Client: Which surface of the target does this minibinder cover?

Consultant: It covers a strand edge and the neighboring helices and loops of an HTH LytTR-type domain-containing protein from Sphingobacteriaceae. All structures and binding outcomes here are computational estimates, with no measurement behind them.

Client: The target sequence is: MKVFIHEAHYLSAITTSEIEQKLDKKLFIRIHKSHIVALDRIVKVSGGQIELDTGVILPIGNTYKRELLEAFQ

The 86-residue starting binder is: HELLRERFEVPLSEETRREILSVIARELANGVPFSEALARALAMVRDRRLERKGYRRVKAVLVALRVDENGNLYAELDIYYERVNQ

Co-folded model of the target and the binder:
Amino acid sequence: MKVFIHEAHYLSAITTSEIEQKLDKKLFIRIHKSHIVALDRIVKVSGGQIELDTGVILPIGNTYKRELLEAFQ
Amino acid sequence: HELLRERFEVPLSEETRREILSVIARELANGVPFSEALARALAMVRDRRLERKGYRRVKAVLVALRVDENGNLYAELDIYYERVNQ
Repeated sequence: MKVFIHEAHYLSAITTSEIEQKLDKKLFIRIHKSHIVALDRIVKVSGGQIELDTGVILPIGNTYKRELLEAFQ
Repeated sequence: HELLRERFEVPLSEETRREILSVIARELANGVPFSEALARALAMVRDRRLERKGYRRVKAVLVALRVDENGNLYAELDIYYERVNQ
């Protein structure tokens, strides 16, 4: 019997890219090479940064801006 | 339930990484979505002392993740606890 635990096999190191690949893109979005956030926790997007409902402010990477703005359409 | 909203660093020692992966694998096998499995694994590493004080973690919700240039993982979680009656 073959039983695959695909998620455990793919997380050989905890990196932003591996986590991004496994997260539901309807719920989470990568905004920077090093940052992933829950979409429903973003309260403001402006000036090249986002603000979360926790008060945390995070930068938006240039290559991530288009996808982020489209998610808020 | 009591809500604890925390921002904390997760040490990425080999042991901690192995624990995180083990918890994730177990939760996924039980049908838990990946984001919730990850949040539970991170919450377990964060604070085991509340369990010793008679609290049980009920739920952990992932809000944000950051990985710095050295590979250190930072997480924002909403963690819910309930008191274990005795």

What happens with Ile24→Met, in the binder's first helix, where isoleucine just grazes target Leu11?

Consultant: Predicted binding is weaker than for the parent sequence, meaning the best design so far, which changes only when a variant improves on it. Methionine makes fuller contact with target Leu11, so the contacts don't explain the loss.

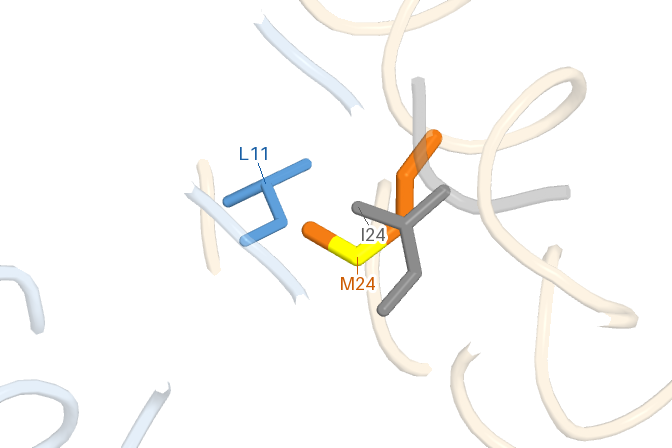
Ile24→Met beside target Leu11, with the old side chain gray, the new one orange and target residues blue. Here and below, any dashes link polar atoms that lie close in one sampled model; the text goes by what most predictions agree on, which may be fewer bonds.

Client: In the same helix, Arg17 lightly brushes target Ser12 and Ile14. What about Arg17→Lys?

Consultant: This variant has stronger predicted binding and becomes the parent sequence. Lysine settles against target Ile14, perhaps because its slim chain fits that hydrophobic side chain better than arginine with its broad, charged tip.

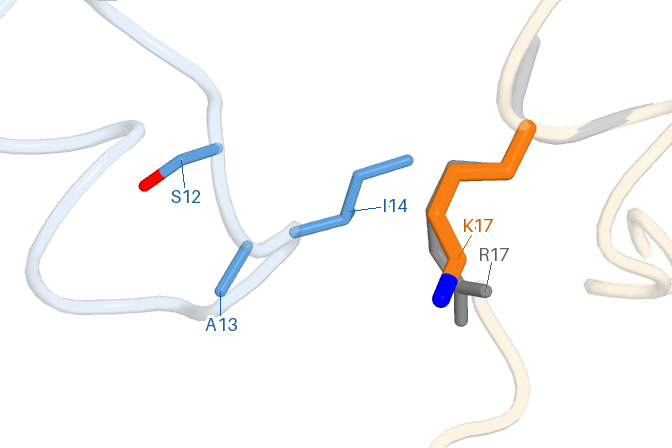
Arg17→Lys with target Ser12, Ala13 and Ile14.

Client: Asp78, in the binder's third strand, forms a salt bridge with target Arg41. How does Asp78→Arg fare?

Consultant: Predicted binding is far weaker. The binder adopts a different pose, with its new arginine bridging to target Asp53 but lying near target Arg41. Replacing attraction with repulsion probably costs more than the new pairing returns.

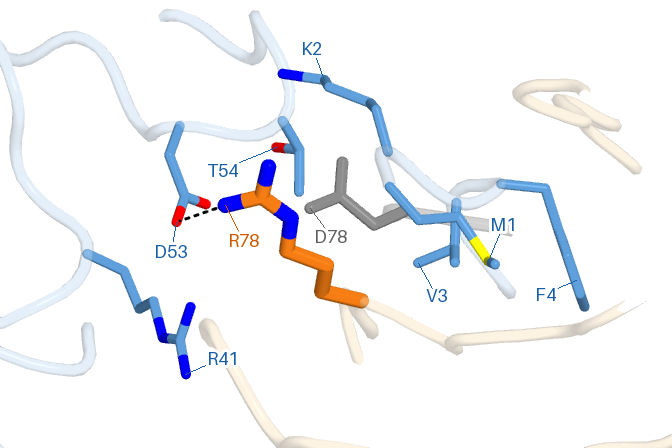
Asp78→Arg with target residues including Arg41, Asp53 and Thr54.

Client: And Ser35→Phe, in the binder's second helix, where serine rests against target Phe28?

Consultant: The variant is predicted to bind much more weakly. It has no reliable placement on the target, so its contacts are unknown. Aromatic rings can pair well, but a space that suits serine may have no room for one.

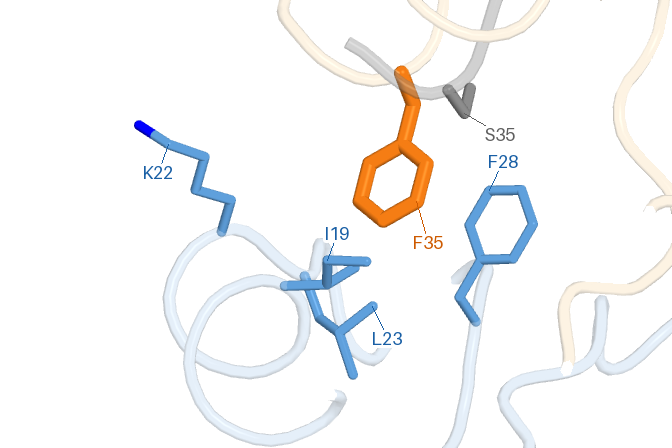
Ser35→Phe with target Ile19, Lys22, Leu23 and Phe28.

Client: Val63, in the binder's second strand, shares a backbone hydrogen bond with target Ala38 and touches target Arg41. What does Val63→Leu do?

Consultant: It leaves predicted binding far weaker, and no dependable pose emerges. Valine branches close to the backbone and favors strands, so the longer leucine might disturb the pairing between binder and target strands.

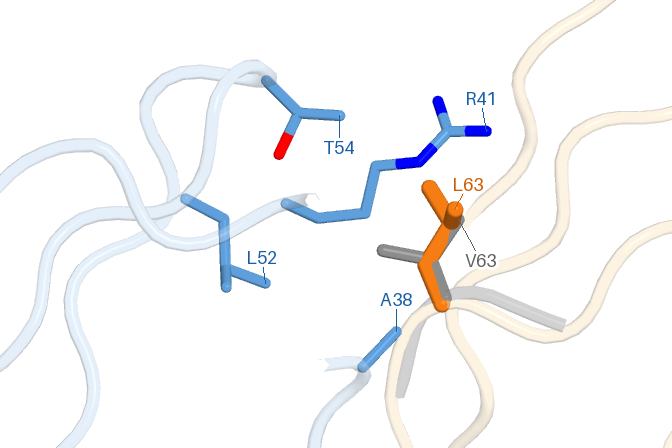
Val63→Leu with target Ala38, Arg41, Leu52 and Thr54.

Client: What about Leu38→Asn? That leucine, in the binder's second helix, only skims target Ile19.

Consultant: Much weaker binding is predicted, with the binder's position uncertain. Since leucine makes so little target contact, it may support the binder's own hydrophobic core, a role poorly suited to polar asparagine.

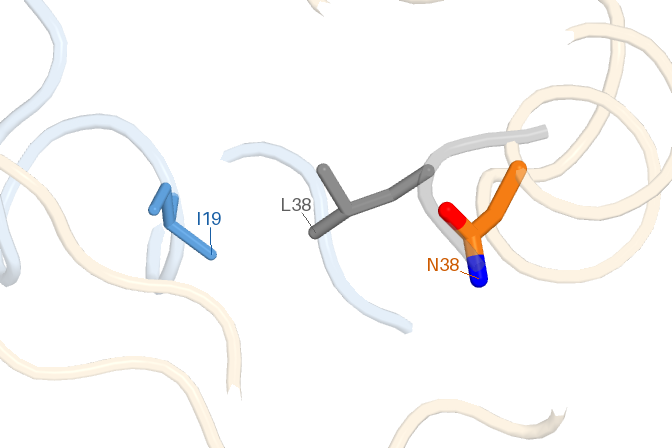
Leu38→Asn near target Ile19, with the variant laid onto the earlier design's pose.

Client: Leu62, in the binder's second strand, leans on target Phe28. How does Leu62→Phe compare?

Consultant: Computed binding is far weaker. There is no trustworthy pose to inspect, but the rigid ring plausibly crowds target Phe28, as it may at binder position 35.

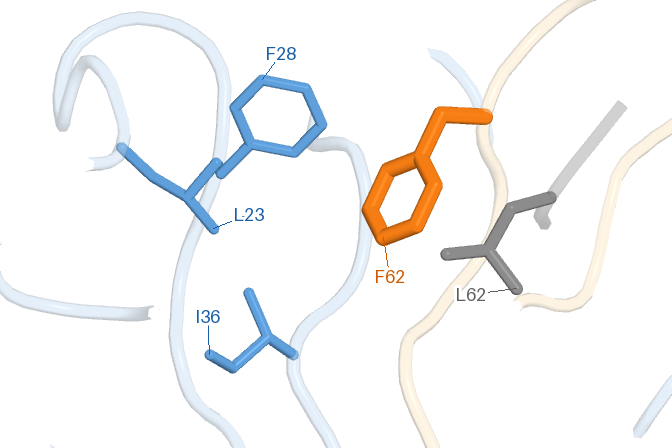
Leu62→Phe with target Leu23, Phe28 and Ile36.

Client: Back in the binder's first helix, Lys17 lies against target Ile14. What comes of Lys17→Gln?

Consultant: Predicted binding weakens, so lysine stays. Glutamine instead touches target Leu11 and hydrogen-bonds to its backbone. That bond apparently fails to make up for leaving target Ile14.

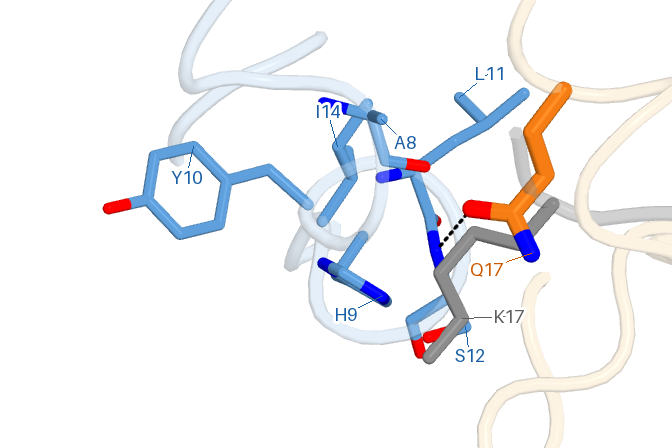
Lys17→Gln with target residues including Leu11, Ser12 and Ile14.

Client: Arg5, in the binder's first strand, touches target Thr54 and sits near the like charge of target Arg41. What about Arg5→Leu?

Consultant: The prediction is weaker binding. The pose shifts and leucine meets target His6. Binder Arg46 gains a salt bridge with target Glu7 and binder Leu73 reaches target Leu11, while binder Arg7 loses target Val56. This rearrangement may outweigh any relief from repulsion.

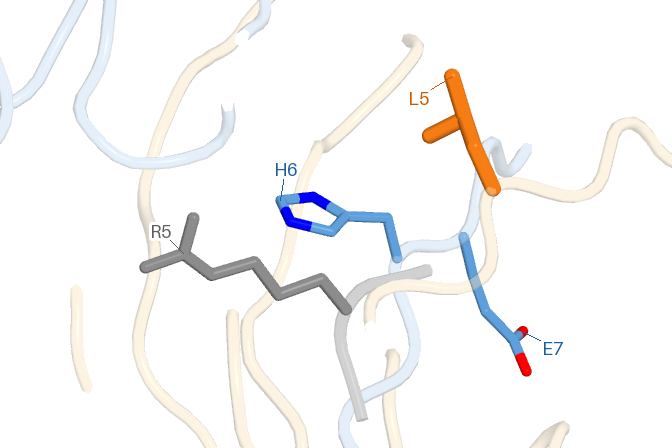
Arg5→Leu with target His6 and Glu7, the old binder laid onto the new pose.

Client: And Arg66→Lys, in the binder's second strand, where arginine contacts target His35?

Consultant: Predicted binding is stronger, and the mutation joins Lys17 in the parent sequence. Lysine touches both Ser34 and His35 of the target, suggesting that a smaller side chain fits here more easily.

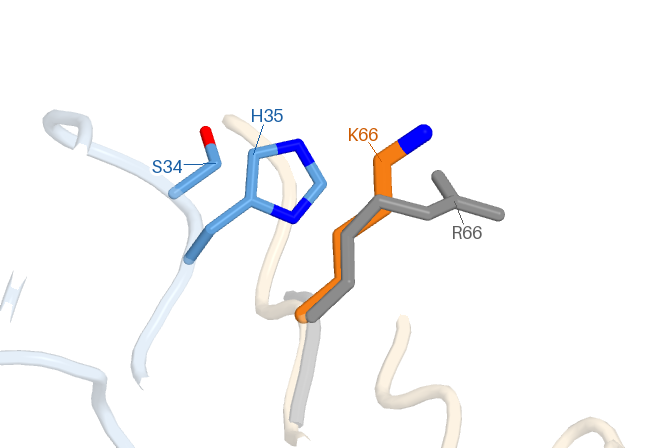
Arg66→Lys with target Ser34 and His35.

Client: Its neighbor Leu65 sits against target Ile19 and shares a backbone hydrogen bond with target Ile36. What does Leu65→Phe give?

Consultant: It gives much weaker predicted binding. Both interactions persist, and binder Phe34 and Leu38 also close in on target Ile19. The contacts alone don't account for the drop, though the larger ring could strain the fit.

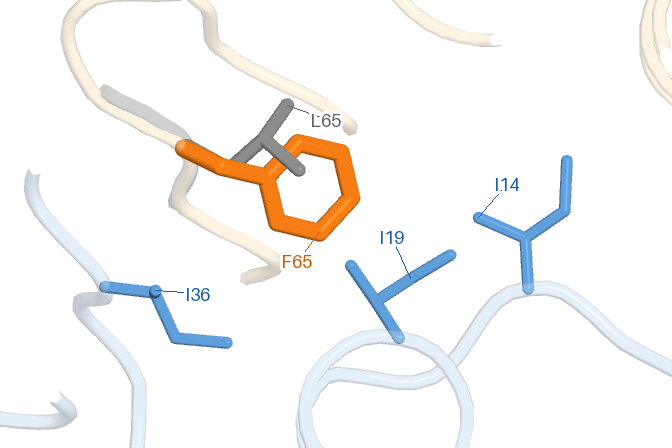
Leu65→Phe with target Ile14, Ile19 and Ile36.

Client: Ala25, in the binder's first helix, makes glancing contact with target Glu7. How about Ala25→Val?

Consultant: Binding is expected to be weaker. Valine finds no consistent partner on the target, and binder Phe34 loses target Leu11, although binder Glu76 gains contact with target Thr54. Valine suits helices less well than alanine and may subtly distort this one.

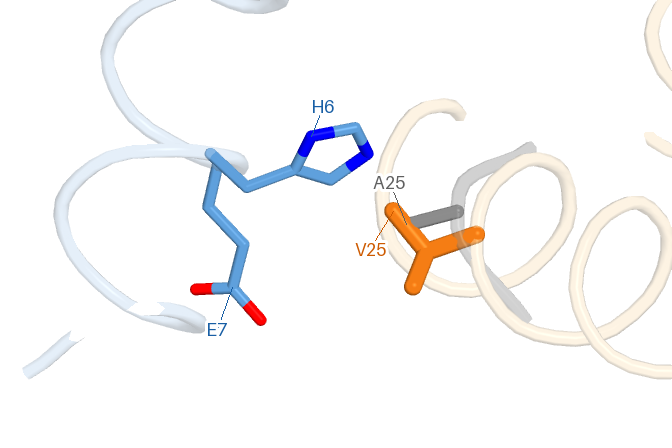
Ala25→Val with target His6 and Glu7.

Client: In that helix, Ile20 presses against target Ile14. What follows from Ile20→Ala?

Consultant: Predicted binding becomes far weaker. Alanine makes no lasting target contact. Binder Phe34 loses target Leu11 and Leu23, and binder Lys66 loses target Ser34, while binder Arg7 and Val67 gain target Thr54 and Ser34, respectively. The isoleucine's bulk probably helps seat the wider hydrophobic patch.

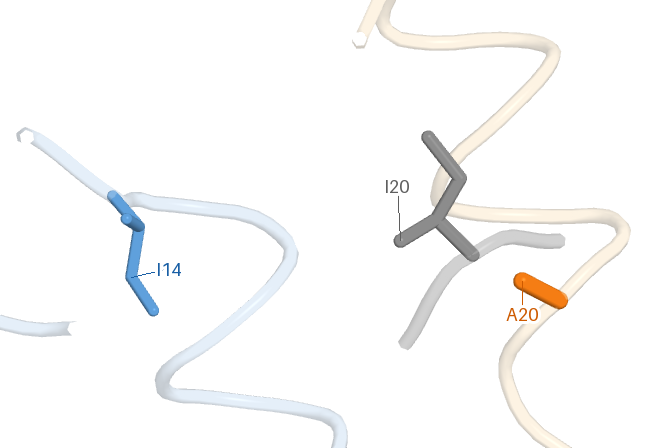
Ile20→Ala with target Ile14.

Client: What about Asp78→Gln, at the third-strand position that forms a salt bridge with target Arg41?

Consultant: Modelled binding is much weaker. Glutamine hydrogen-bonds to the same arginine in a shifted pose. With both neutral and positive replacements faring badly, the negative charge seems important.

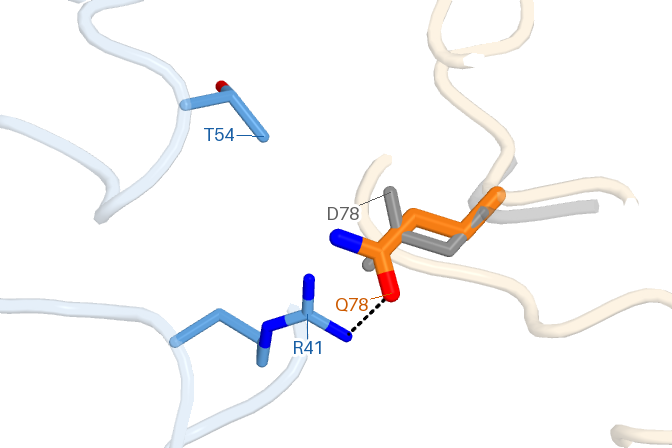
Asp78→Gln with target Arg41 and Thr54.

Client: Ala64, in the binder's second strand, touches target Val37. How does Ala64→Trp turn out?

Consultant: Predicted binding is essentially unchanged, so the parent sequence keeps alanine. Tryptophan spans target Val37, Leu52, Val56 and Leu58. Elsewhere, binder Leu21 and Leu65 gain contact with target Ile14 and Ile36, respectively, and binder Glu76 hydrogen-bonds to target Thr54, but binder Phe34 loses target Leu11. The cost of accommodating the ring may cancel the gains.

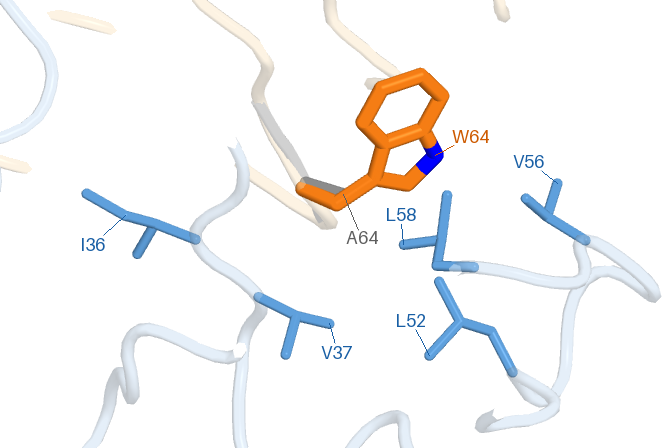
Ala64→Trp with target Ile36, Val37, Leu52, Val56 and Leu58.

Client: On the same strand, Lys66 contacts target Ser34 and His35. What does Lys66→Glu do?

Consultant: Stronger binding is predicted, and the mutation is kept. Glutamate retains both contacts, while binder Leu12 reaches target Ile14 and binder Glu76 hydrogen-bonds to target Thr54. The local contacts don't explain the gain, but a shorter, negative side chain may suit this stretch of the target, which includes Lys33.

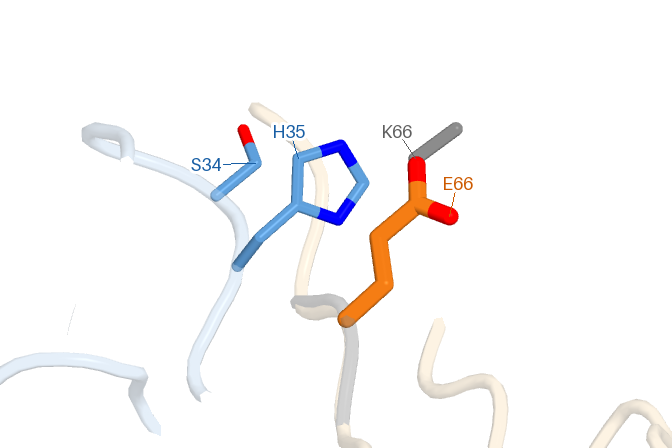
Lys66→Glu with target Ser34 and His35.

Client: Which design is best overall?

Consultant: The one carrying Arg17→Lys and Arg66→Glu, the latter reached by way of lysine. Its predicted binding is far stronger than the starting binder's, and its interface is modelled with confidence.

Its sequence is: HELLRERFEVPLSEETKREILSVIARELANGVPFSEALARALAMVRDRRLERKGYRRVKAVLVALEVDENGNLYAELDIYYERVNQ

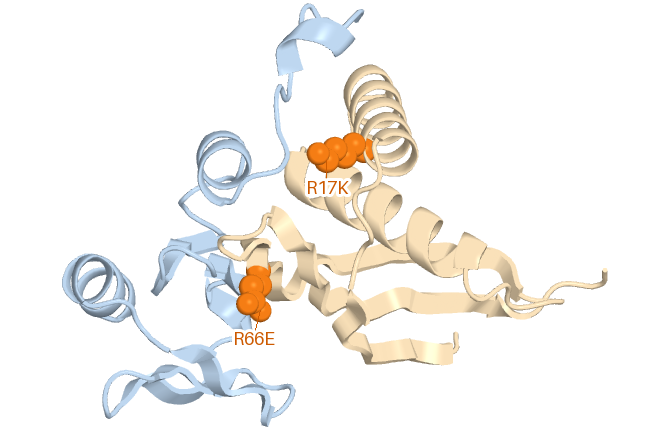
The whole final complex, with the target pale blue, the binder pale orange and the changed side chains, Lys17 and Glu66, as orange spheres.

Client: So what does this target want from a binder?

Consultant: The predictions favor a paired strand, with binder Val63, Leu65 and Val67 making backbone hydrogen bonds to target Ala38, Ile36 and Ser34, respectively. Beside it they favor close hydrophobic cover: binder Ile20 and the chain of Lys17 on target Ile14, and binder Leu65 on target Ile19. Against target Phe28, they prefer leucine at binder position 62 and a small serine at 35.

Among charged residues, they favor binder Asp78 opposite target Arg41 and binder Glu66 beside target Ser34 and His35. Binder Glu69 also forms a salt bridge with target Lys33, though no variant tests it.

They argue against phenylalanine at binder positions 35, 62 and 65, leucine at 63, shrinking Ile20, making Leu38 polar, and removing the negative charge at 78. Extra contact alone, as with Met24 or Trp64 on the binder, does not ensure stronger predicted binding.